The starting design was a 92-residue minibinder directed at the sporulation protein YabP from Bacilli. It sat with its second and third strands paired to strands of the target, backbone to backbone. All structures and binding effects described here were computed, and none was measured.

Target sequence: MTIHQESARYTISSGDHLVTVRNRKRMDMTSVKSIERFDQEEFYVNTSQGHLLIRGEELRIVHLDVDKGLLTLEGEVKQFQYDESESGLSKSFLHKLFG

Starting binder sequence: LPALIVIVSREDGRVRLYFFEANDIPVNYTAFQVPRRDEDGVPYVEVIIEVFGQEVSIWALGDKVYYRKGDDVEVFPLREGQSVVFVIPRLN

Predicted starting complex, target first:
């Protein structure tokens, strides 16, 4: 019997930020601090390595666990980038809403 | 007190959710989205959030947003340019 030991070879520490994109249909990532905003075409995700802007189509959260820092998305992934220019955008929306 | 704030906004024909932590106090939560269909077969996506040992659901259908906690469902208008704020506080 040959058992693949994926978990032993790919142990993820609490400090690492890993992003895996499979067939442009699934994204798995670690060290997620929060999702600041999302819809079916865009996710703006706060990670230990900065904010990650993900764009696509029919995107949805398969699983988010903020305590463990894990996020899995499914949908069609078109683009993702680390975005340092949108810091505070969600808080600006809060100010508009509450004055 | 810690709370998760969820703002649901209709912007440029899309329904967008914003997550904020009240008073910048970190909040642990889980979330996932479930594709659903209404009785007329119209697709929508339910957002399910577990926080502070509570489970809540949020979904938009038509020009409205729905908020479920337990057996209670609240319904609010959500037209273009409108937002609805849901505060999920720690109850202890």
């Amino acid at each position: 019997m040959t058992i693949h030991q994926e978990s032993a070879r790919y142990t993820i520490s609490s400090g690492d930020h890993l992003v895996t994109v499979r067939n442009r249909k699934r994204m798995d990532m670690t060290s997620v601090k929060s999702i600041e905003r999302f819809d079916q075409e865009e996710f703006y995700v706060n990670t230990s390595q900065g904010h990650l802007l993900i764009r696509g189509e029919e995107l949805r959260i398969v699983h988010l666990d903020v305590d463990k820092g894990l996020l899995t998305l499914e949908g069609e992934v078109k683009q993702f980038q680390y975005d340092e220019s949108e810091s505070g955008l969600s808080k600006s929306f809060l100010h508009k809403l509450f004055g | 007190l810690p709370a998760l704030i969820v703002i649901v906004s209709r912007e440029d024909g899309r329904v967008r959710l914003y997550f904020f932590e009240a008073n910048d106090i970190p909040v642990n939560y889980t979330a996932f989205q479930v594709p659903r269909r209404d009785e007329d077969g119209v697709p929508y996506v339910e957002v399910i959030i577990e926080v502070f040992g509570q489970e809540v659901s949020i979904w938009a259908l038509g020009d409205k947003v729905y908020y479920r906690k337990g057996d209670d469902v609240e319904v609010f208008p959500l037209r273009e340019g409108q937002s609805v704020v849901f505060v999920i506080p720690r109850l202890n």

Along the binder's second strand, Leu17 and Phe19 made backbone hydrogen bonds to target Phe38 and Glu36, while Arg14 and Arg16 faced an acidic patch formed by target Asp39, Glu41 and Glu42. In and just before its third strand, binder Tyr29, Ala31 and Gln33 paired with target Val66, Leu64 and Ile61. Binder Ile7, Tyr18 and Phe20 rested against the stretch around target Phe93. Each variant was compared with its parent, the best design up to that point.

With phenylalanine 32 mutated to arginine, predicted binding stayed about level. On the binder's third strand, Phe32 had only grazed target Ile61, Val62 and His63, and arginine likewise brushed Ile61 and Val62. Such light contact probably explains why a charge could replace an aromatic ring. The starting design remained the parent.

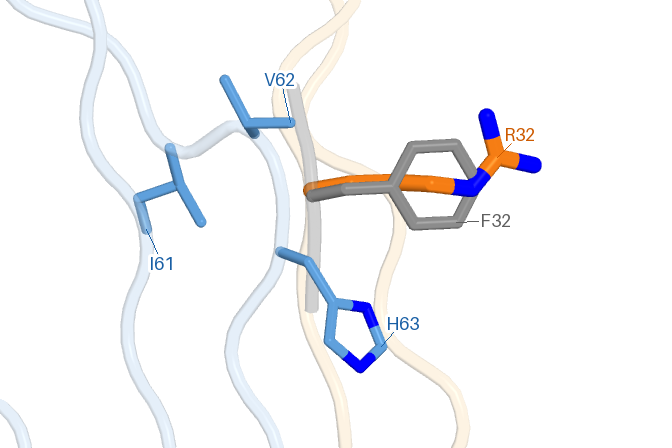
Phenylalanine 32 to arginine, with the old side chain in gray, the new one in orange, and target Ile61, Val62 and His63 in blue. These views use one predicted model apiece and draw its polar contacts as dashes; some don't hold up in repeat predictions, and the text doesn't count them.

When arginine 14 to histidine was combined with asparagine 28 to methionine, the parent was predicted to be much the better binder. Binder Arg14 had formed salt bridges with target Asp39 and Glu41, and the binder's loop residue Asn28 had hydrogen-bonded to target Asp67. The variant could not be placed reliably on the target. Histidine is mostly uncharged and the methionine side chain donates no hydrogen bond, so either mutation could have been responsible.

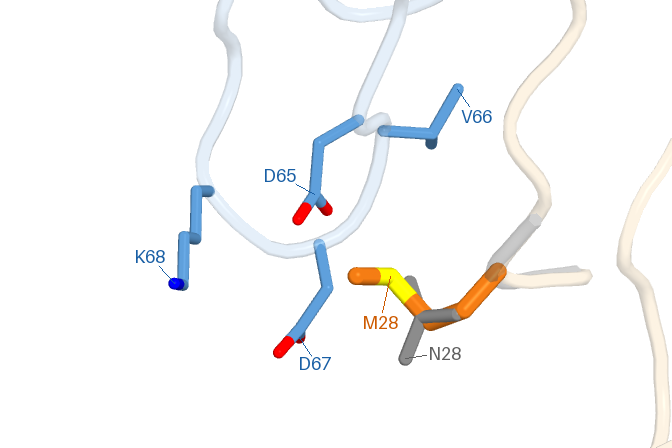
Asparagine 28 to methionine, overlaid on the parent's pose near target Asp65, Val66, Asp67 and Lys68.

Alanine 31 to asparagine left the design a far weaker predicted binder. Binder Ala31 had lain against target Leu64 while bonding to its backbone, and with asparagine no dependable binding arrangement emerged. A larger, polar side chain may have been hard to fit against this hydrophobic surface without parting the strands.

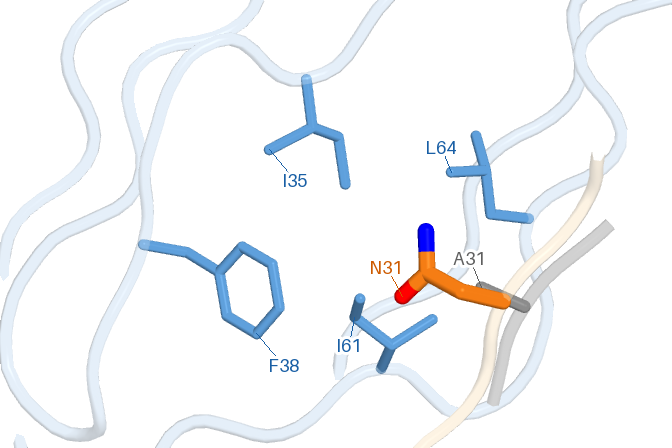
Alanine 31 to asparagine, overlaid on the parent's pose among target Ile35, Phe38, Ile61 and Leu64.

The arginine 16 to histidine variant, set against the parent, was computed to bind much more weakly. Binder Arg16 had leaned on target Arg37, despite their like charges, and made salt bridges with target Asp39 and Glu42. The variant's position on the target was uncertain. A short, largely neutral histidine probably could not maintain those bridges, whose value seemed to outweigh the nearby repulsion.

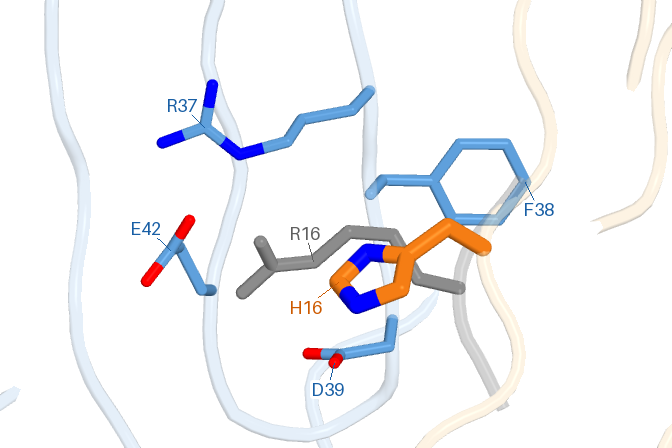
Arginine 16 to histidine beside target Arg37, Phe38, Asp39 and Glu42.

Consider valine 45 to leucine, which improved predicted binding. From the binder's fourth strand, Val45 had scarcely reached target Gln40, whereas leucine settled against both Gln40 and Arg60 of the target. Leucine extends one carbon farther, and even polar residues offer hydrocarbon stems to pack against, so the gain plausibly came from filling a gap. This variant became the parent.

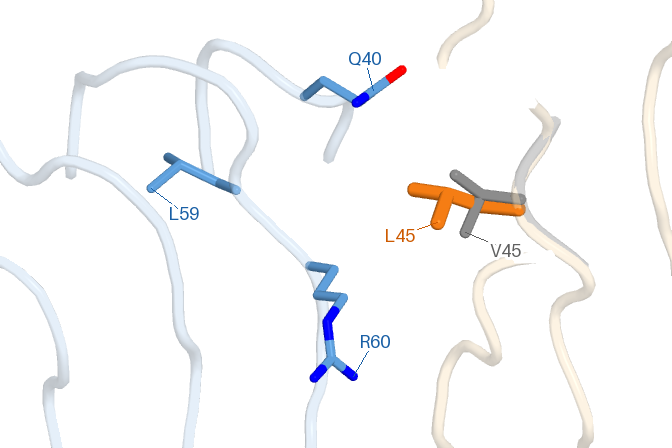
Valine 45 to leucine beside target Gln40, Leu59 and Arg60.

With leucine 17 to tyrosine and glutamine 33 to tyrosine together, predicted binding fell steeply. Binder Leu17 had paired with and touched target Phe38. Binder Gln33 had nestled among target Phe38, Arg60 and Ile61, hydrogen-bonding to the latter two. No trustworthy pose was obtained. A bulky ring may have been a poor substitute for glutamine's slender amide, although this variant alone could not separate the mutations.

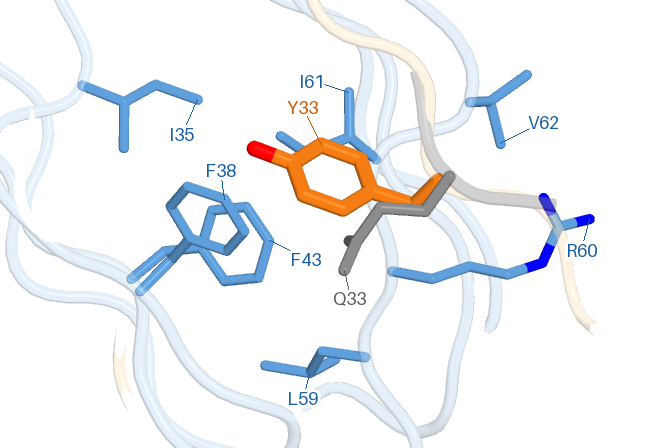
Glutamine 33 to tyrosine, overlaid on the parent's pose with target residues including Phe38, Phe43, Arg60 and Ile61.

When glutamine 33 to valine accompanied proline 89 to arginine, the parent remained by far the stronger binder in the prediction. Binder Pro89, on the eighth strand, had made no lasting contact with the target, and the variant found no well-defined placement. Valine lacks the reach and the amide with which binder Gln33 could bond to the backbone of target Ile61. That offered one explanation, but replacing proline might also have disturbed the binder's fold.

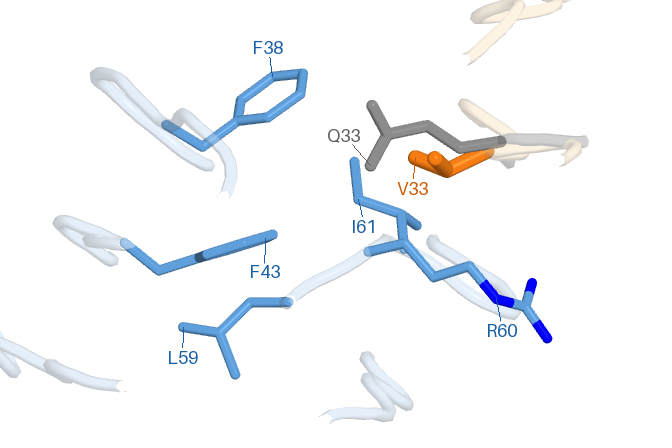
Glutamine 33 to valine, overlaid on the parent's pose near target Phe38, Phe43, Leu59, Arg60 and Ile61.

Tyrosine 29 to arginine made the design a much weaker binder as modelled. From its loop, binder Tyr29 had covered target Leu64 and Val66 and bonded to the Val66 backbone. Arginine held no consistent contact, the binder shifted, and hydrogen bonds from binder Asn28 to target Asp67 and from binder Gln33 to target Arg60 disappeared. Hydrophobic packing here apparently helped to hold the neighbouring strand in place.

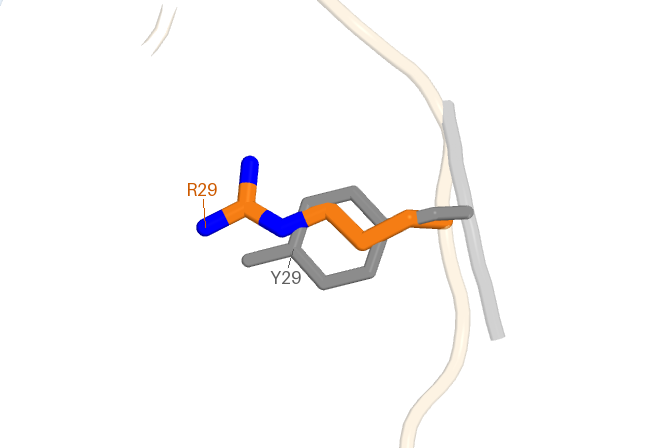
Tyrosine 29 to arginine, with the parent overlaid on the variant's pose and no target residue near enough to be drawn.

Compared with the parent, the alanine 31 to lysine variant was predicted to bind far less well. Alanine's close fit against target Leu64 again gave way to a complex that could not be modelled with confidence. Taken with the asparagine result, this suggested a site with little tolerance for bulk, polarity or both.

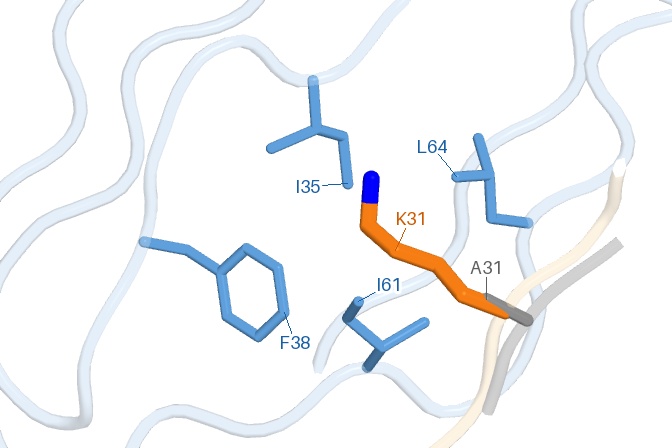
Alanine 31 to lysine, overlaid on the parent's pose among target Ile35, Phe38, Ile61 and Leu64.

Next came tyrosine 18 to leucine, which worsened predicted binding. Both side chains, on the binder's second strand, lay against target Arg37 and Phe93, so the contact partners did not explain the loss. A flat aromatic ring may simply have suited an arginine and a phenylalanine better than branched leucine did.

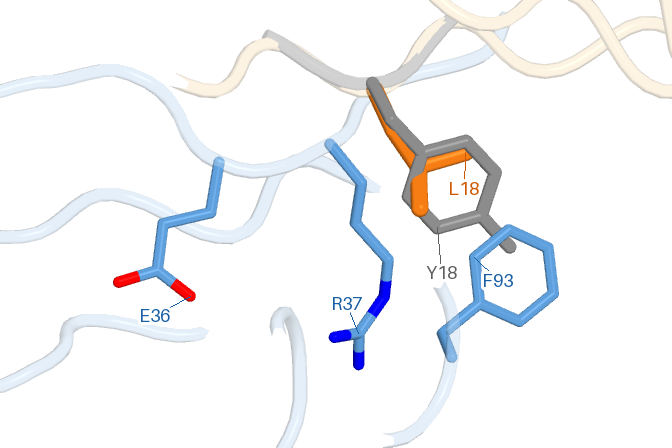
Tyrosine 18 to leucine beside target Glu36, Arg37 and Phe93.

With leucine 17 to valine and tyrosine 29 to asparagine, computed binding dropped sharply. Binder Val17 preserved the backbone bond and packing with target Phe38, but binder Asn29 only skimmed target Leu64, Asp65 and Val66 and lost the backbone bond. The binder moved, and its Ile7 came away from target Leu97. These changes pointed toward position 29, as with arginine there, though a cost from valine could not be excluded.

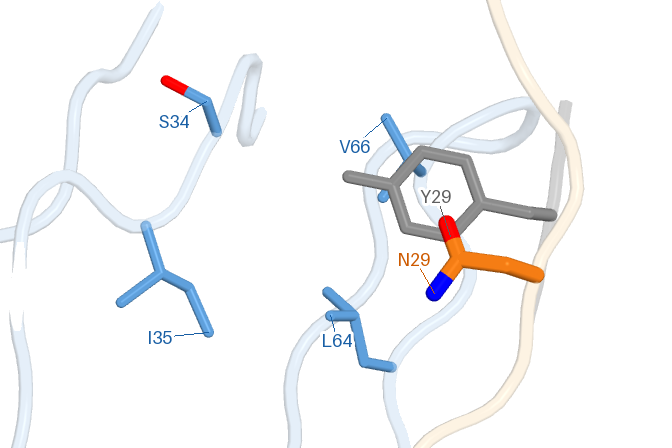
Tyrosine 29 to asparagine near target Ser34, Ile35, Leu64 and Val66.

When arginine 16 was mutated to asparagine, the parent was expected to be the better binder by a wide margin. The variant had no reliable pose, and a short, neutral amide cannot reproduce arginine's salt bridges to target Asp39 and Glu42. Both replacements at this position thus implied a need for length and positive charge.

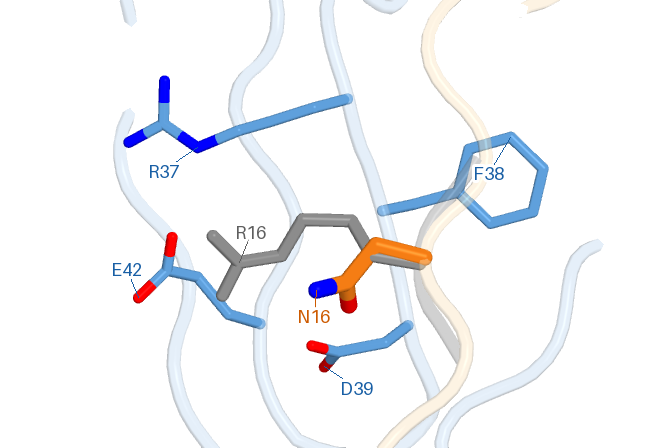
Arginine 16 to asparagine, overlaid on the parent's pose beside target Arg37, Phe38, Asp39 and Glu42.

Leucine 17 to tyrosine, paired with arginine 79 to leucine, left the design about as good a predicted binder as before. Binder Tyr17 kept leucine's backbone bond and packing with target Phe38, and binder Phe19 gained contact with target Ile35. Binder position 79, in a loop, did not engage the target in either form. The parent was retained, but the tolerance of Tyr17 suggested that tyrosine at 33 had been the trouble in the earlier pairing.

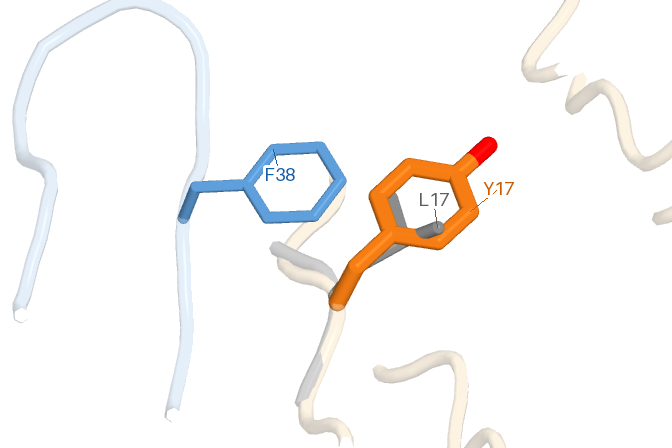
Leucine 17 to tyrosine beside target Phe38.

The variant joining leucine 17 to tyrosine with phenylalanine 32 to arginine was a stronger predicted binder than the parent. Binder Tyr17 still held target Phe38, and binder Arg32 only brushed target Ile61 and Val62. New packing appeared elsewhere, with binder Ser9, Tyr18 and Phe19 meeting target Phe93, Ser90 and Ile35, respectively. Each mutation had previously appeared in a variant that merely matched its parent, so neither could take sole credit; together they may have subtly improved the binder's seating. Both joined Leu45 in the new parent.

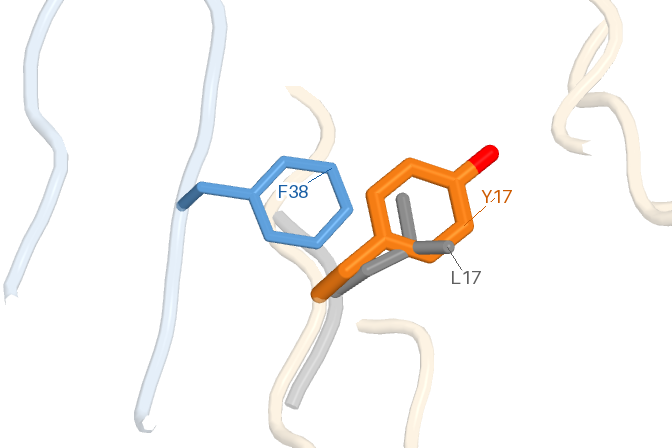
Leucine 17 to tyrosine beside target Phe38, in the variant also carrying binder Arg32.

Consider arginine 14 to lysine with tyrosine 29 to isoleucine, which left predicted binding roughly unchanged. Binder Lys14 kept the salt bridge to target Glu41 but not to Asp39, and binder Ser9 lost touch with target Phe93. Binder Ile29 retained both the packing against target Leu64 and Val66 and the backbone bond. Set beside arginine and asparagine, isoleucine suggested that this position needed hydrophobic surface, with or without a ring. Neither mutation was carried forward.

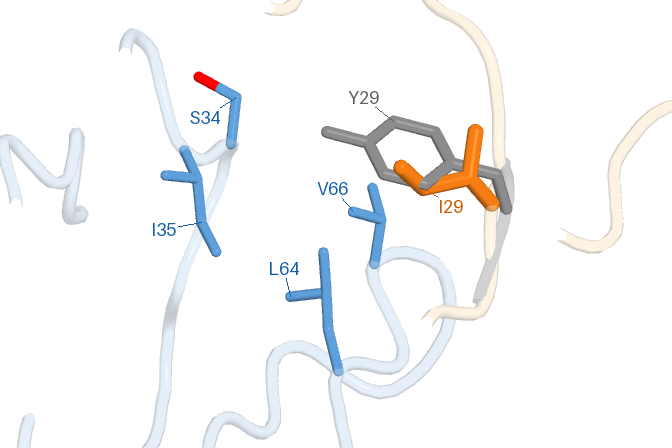
Tyrosine 29 to isoleucine near target Ser34, Ile35, Leu64 and Val66.

With arginine 32 to tyrosine and serine 83 to leucine, modelled binding went down. Binder position 32 remained in only glancing contact, while Leu83, on the binder's eighth strand, reached target Phe93 in addition to Leu97. Meanwhile, binder Ile7, Ser9 and Tyr18 lost their packing against target Leu97, Phe93 and Ser90, respectively. The larger leucine may have nudged this target segment away from its other partners, although removing Arg32 could also have mattered.

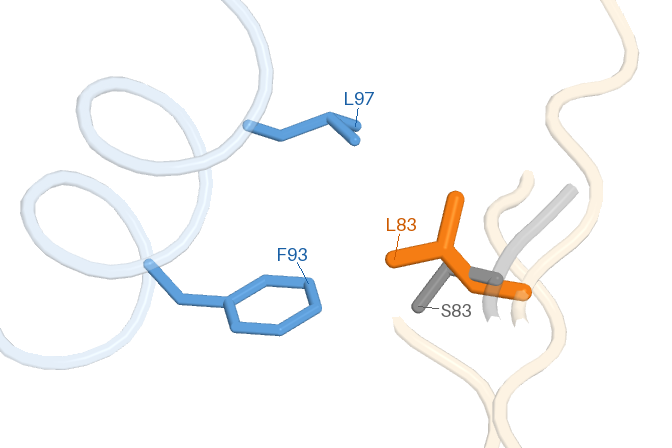
Serine 83 to leucine beside target Phe93 and Leu97.

When glutamate 11 to lysine was made alongside phenylalanine 20 to methionine, the parent stayed the better predicted binder. Glu11, on the binder's first strand, had hardly met target Phe93, and lysine made no persistent contact. Binder Phe20 had rested on target Ser90, Lys91 and Leu94, whereas methionine met target Leu89. Binder Ile7 and Ser9 also lost target Phe93, and binder Tyr18 lost target Ser90. A looser hold on this segment might explain the decline, which could not be assigned to either mutation.

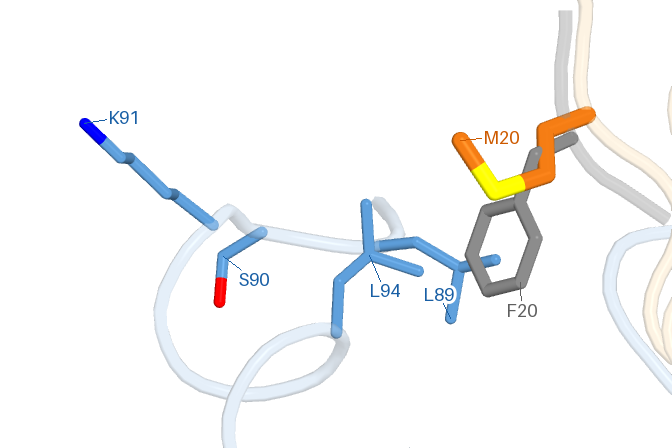
Phenylalanine 20 to methionine near target Leu89, Ser90, Lys91 and Leu94.

Phenylalanine 20 to isoleucine, together with valine 47 to leucine, made the design a stronger predicted binder. Like methionine, binder Ile20 exchanged the old contacts for target Leu89. Binder Ser9 and Tyr18 again lost target Phe93 and Ser90, and binder Asp24 lost a salt bridge to target Lys91. On the fourth strand, however, binder Leu47 packed against target Phe38, which Val47 had touched in the starting design but no longer steadily reached in the parent. That longer reach may have outweighed the losses, though neither mutation was tested alone. Both were kept.

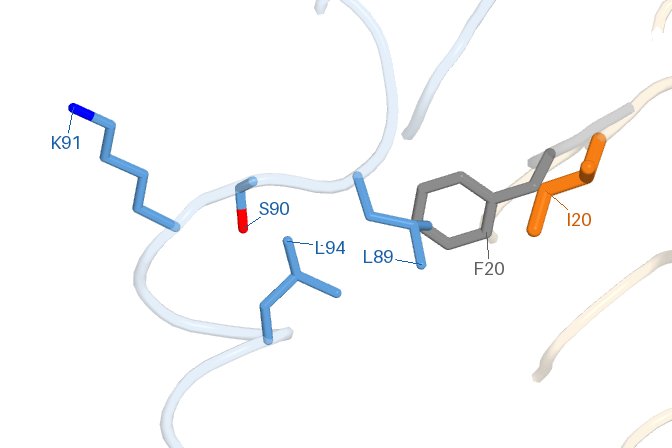
Phenylalanine 20 to isoleucine near target Leu89, Ser90, Lys91 and Leu94.

This variant was the best overall, differing from the starting binder by Tyr17, Ile20, Arg32, Leu45 and Leu47. It was predicted to bind far better than the start, and its interface was modelled with confidence.

Final binder sequence: LPALIVIVSREDGRVRYYFIEANDIPVNYTARQVPRRDEDGVPYLELIIEVFGQEVSIWALGDKVYYRKGDDVEVFPLREGQSVVFVIPRLN

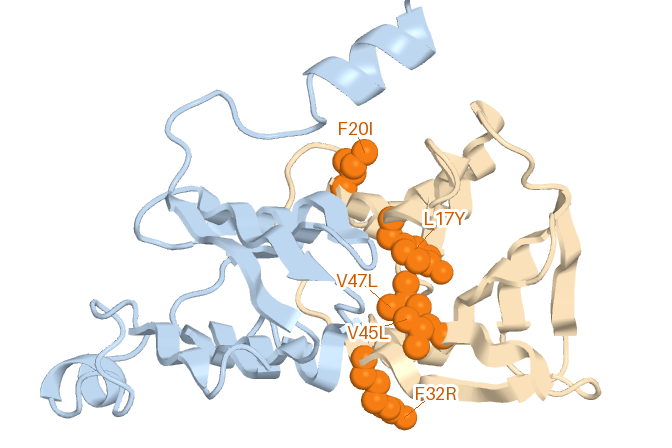
The whole final complex, with the target in pale blue, the binder in pale orange and the side chains that differ from the start as orange spheres.

Against this target, the predictions favored a binder that kept its backbone paired with target Glu36 and Phe38 on one side and target Ile61, Leu64 and Val66 on the other. They favored long, positive side chains facing the target's acidic patch, with arginine at binder position 16 and arginine or apparently lysine at 14. Around the binder's third strand, they preferred a hydrophobic residue such as tyrosine or isoleucine at 29, a small alanine at 31 and, on the evidence of paired mutations, glutamine at 33. Aromatic tyrosine at binder position 18 suited target Arg37 and Phe93 better than leucine.

Predicted gains came around that core, from binder Leu45 reaching target Gln40 and Arg60, from binder Tyr17 together with Arg32, and from binder Ile20 together with Leu47, which met target Leu89 and Phe38. The predictions argued against short, neutral residues at binder position 16, charged or small polar ones at 29, larger polar ones at 31 and, less certainly, giving up the amide at 33.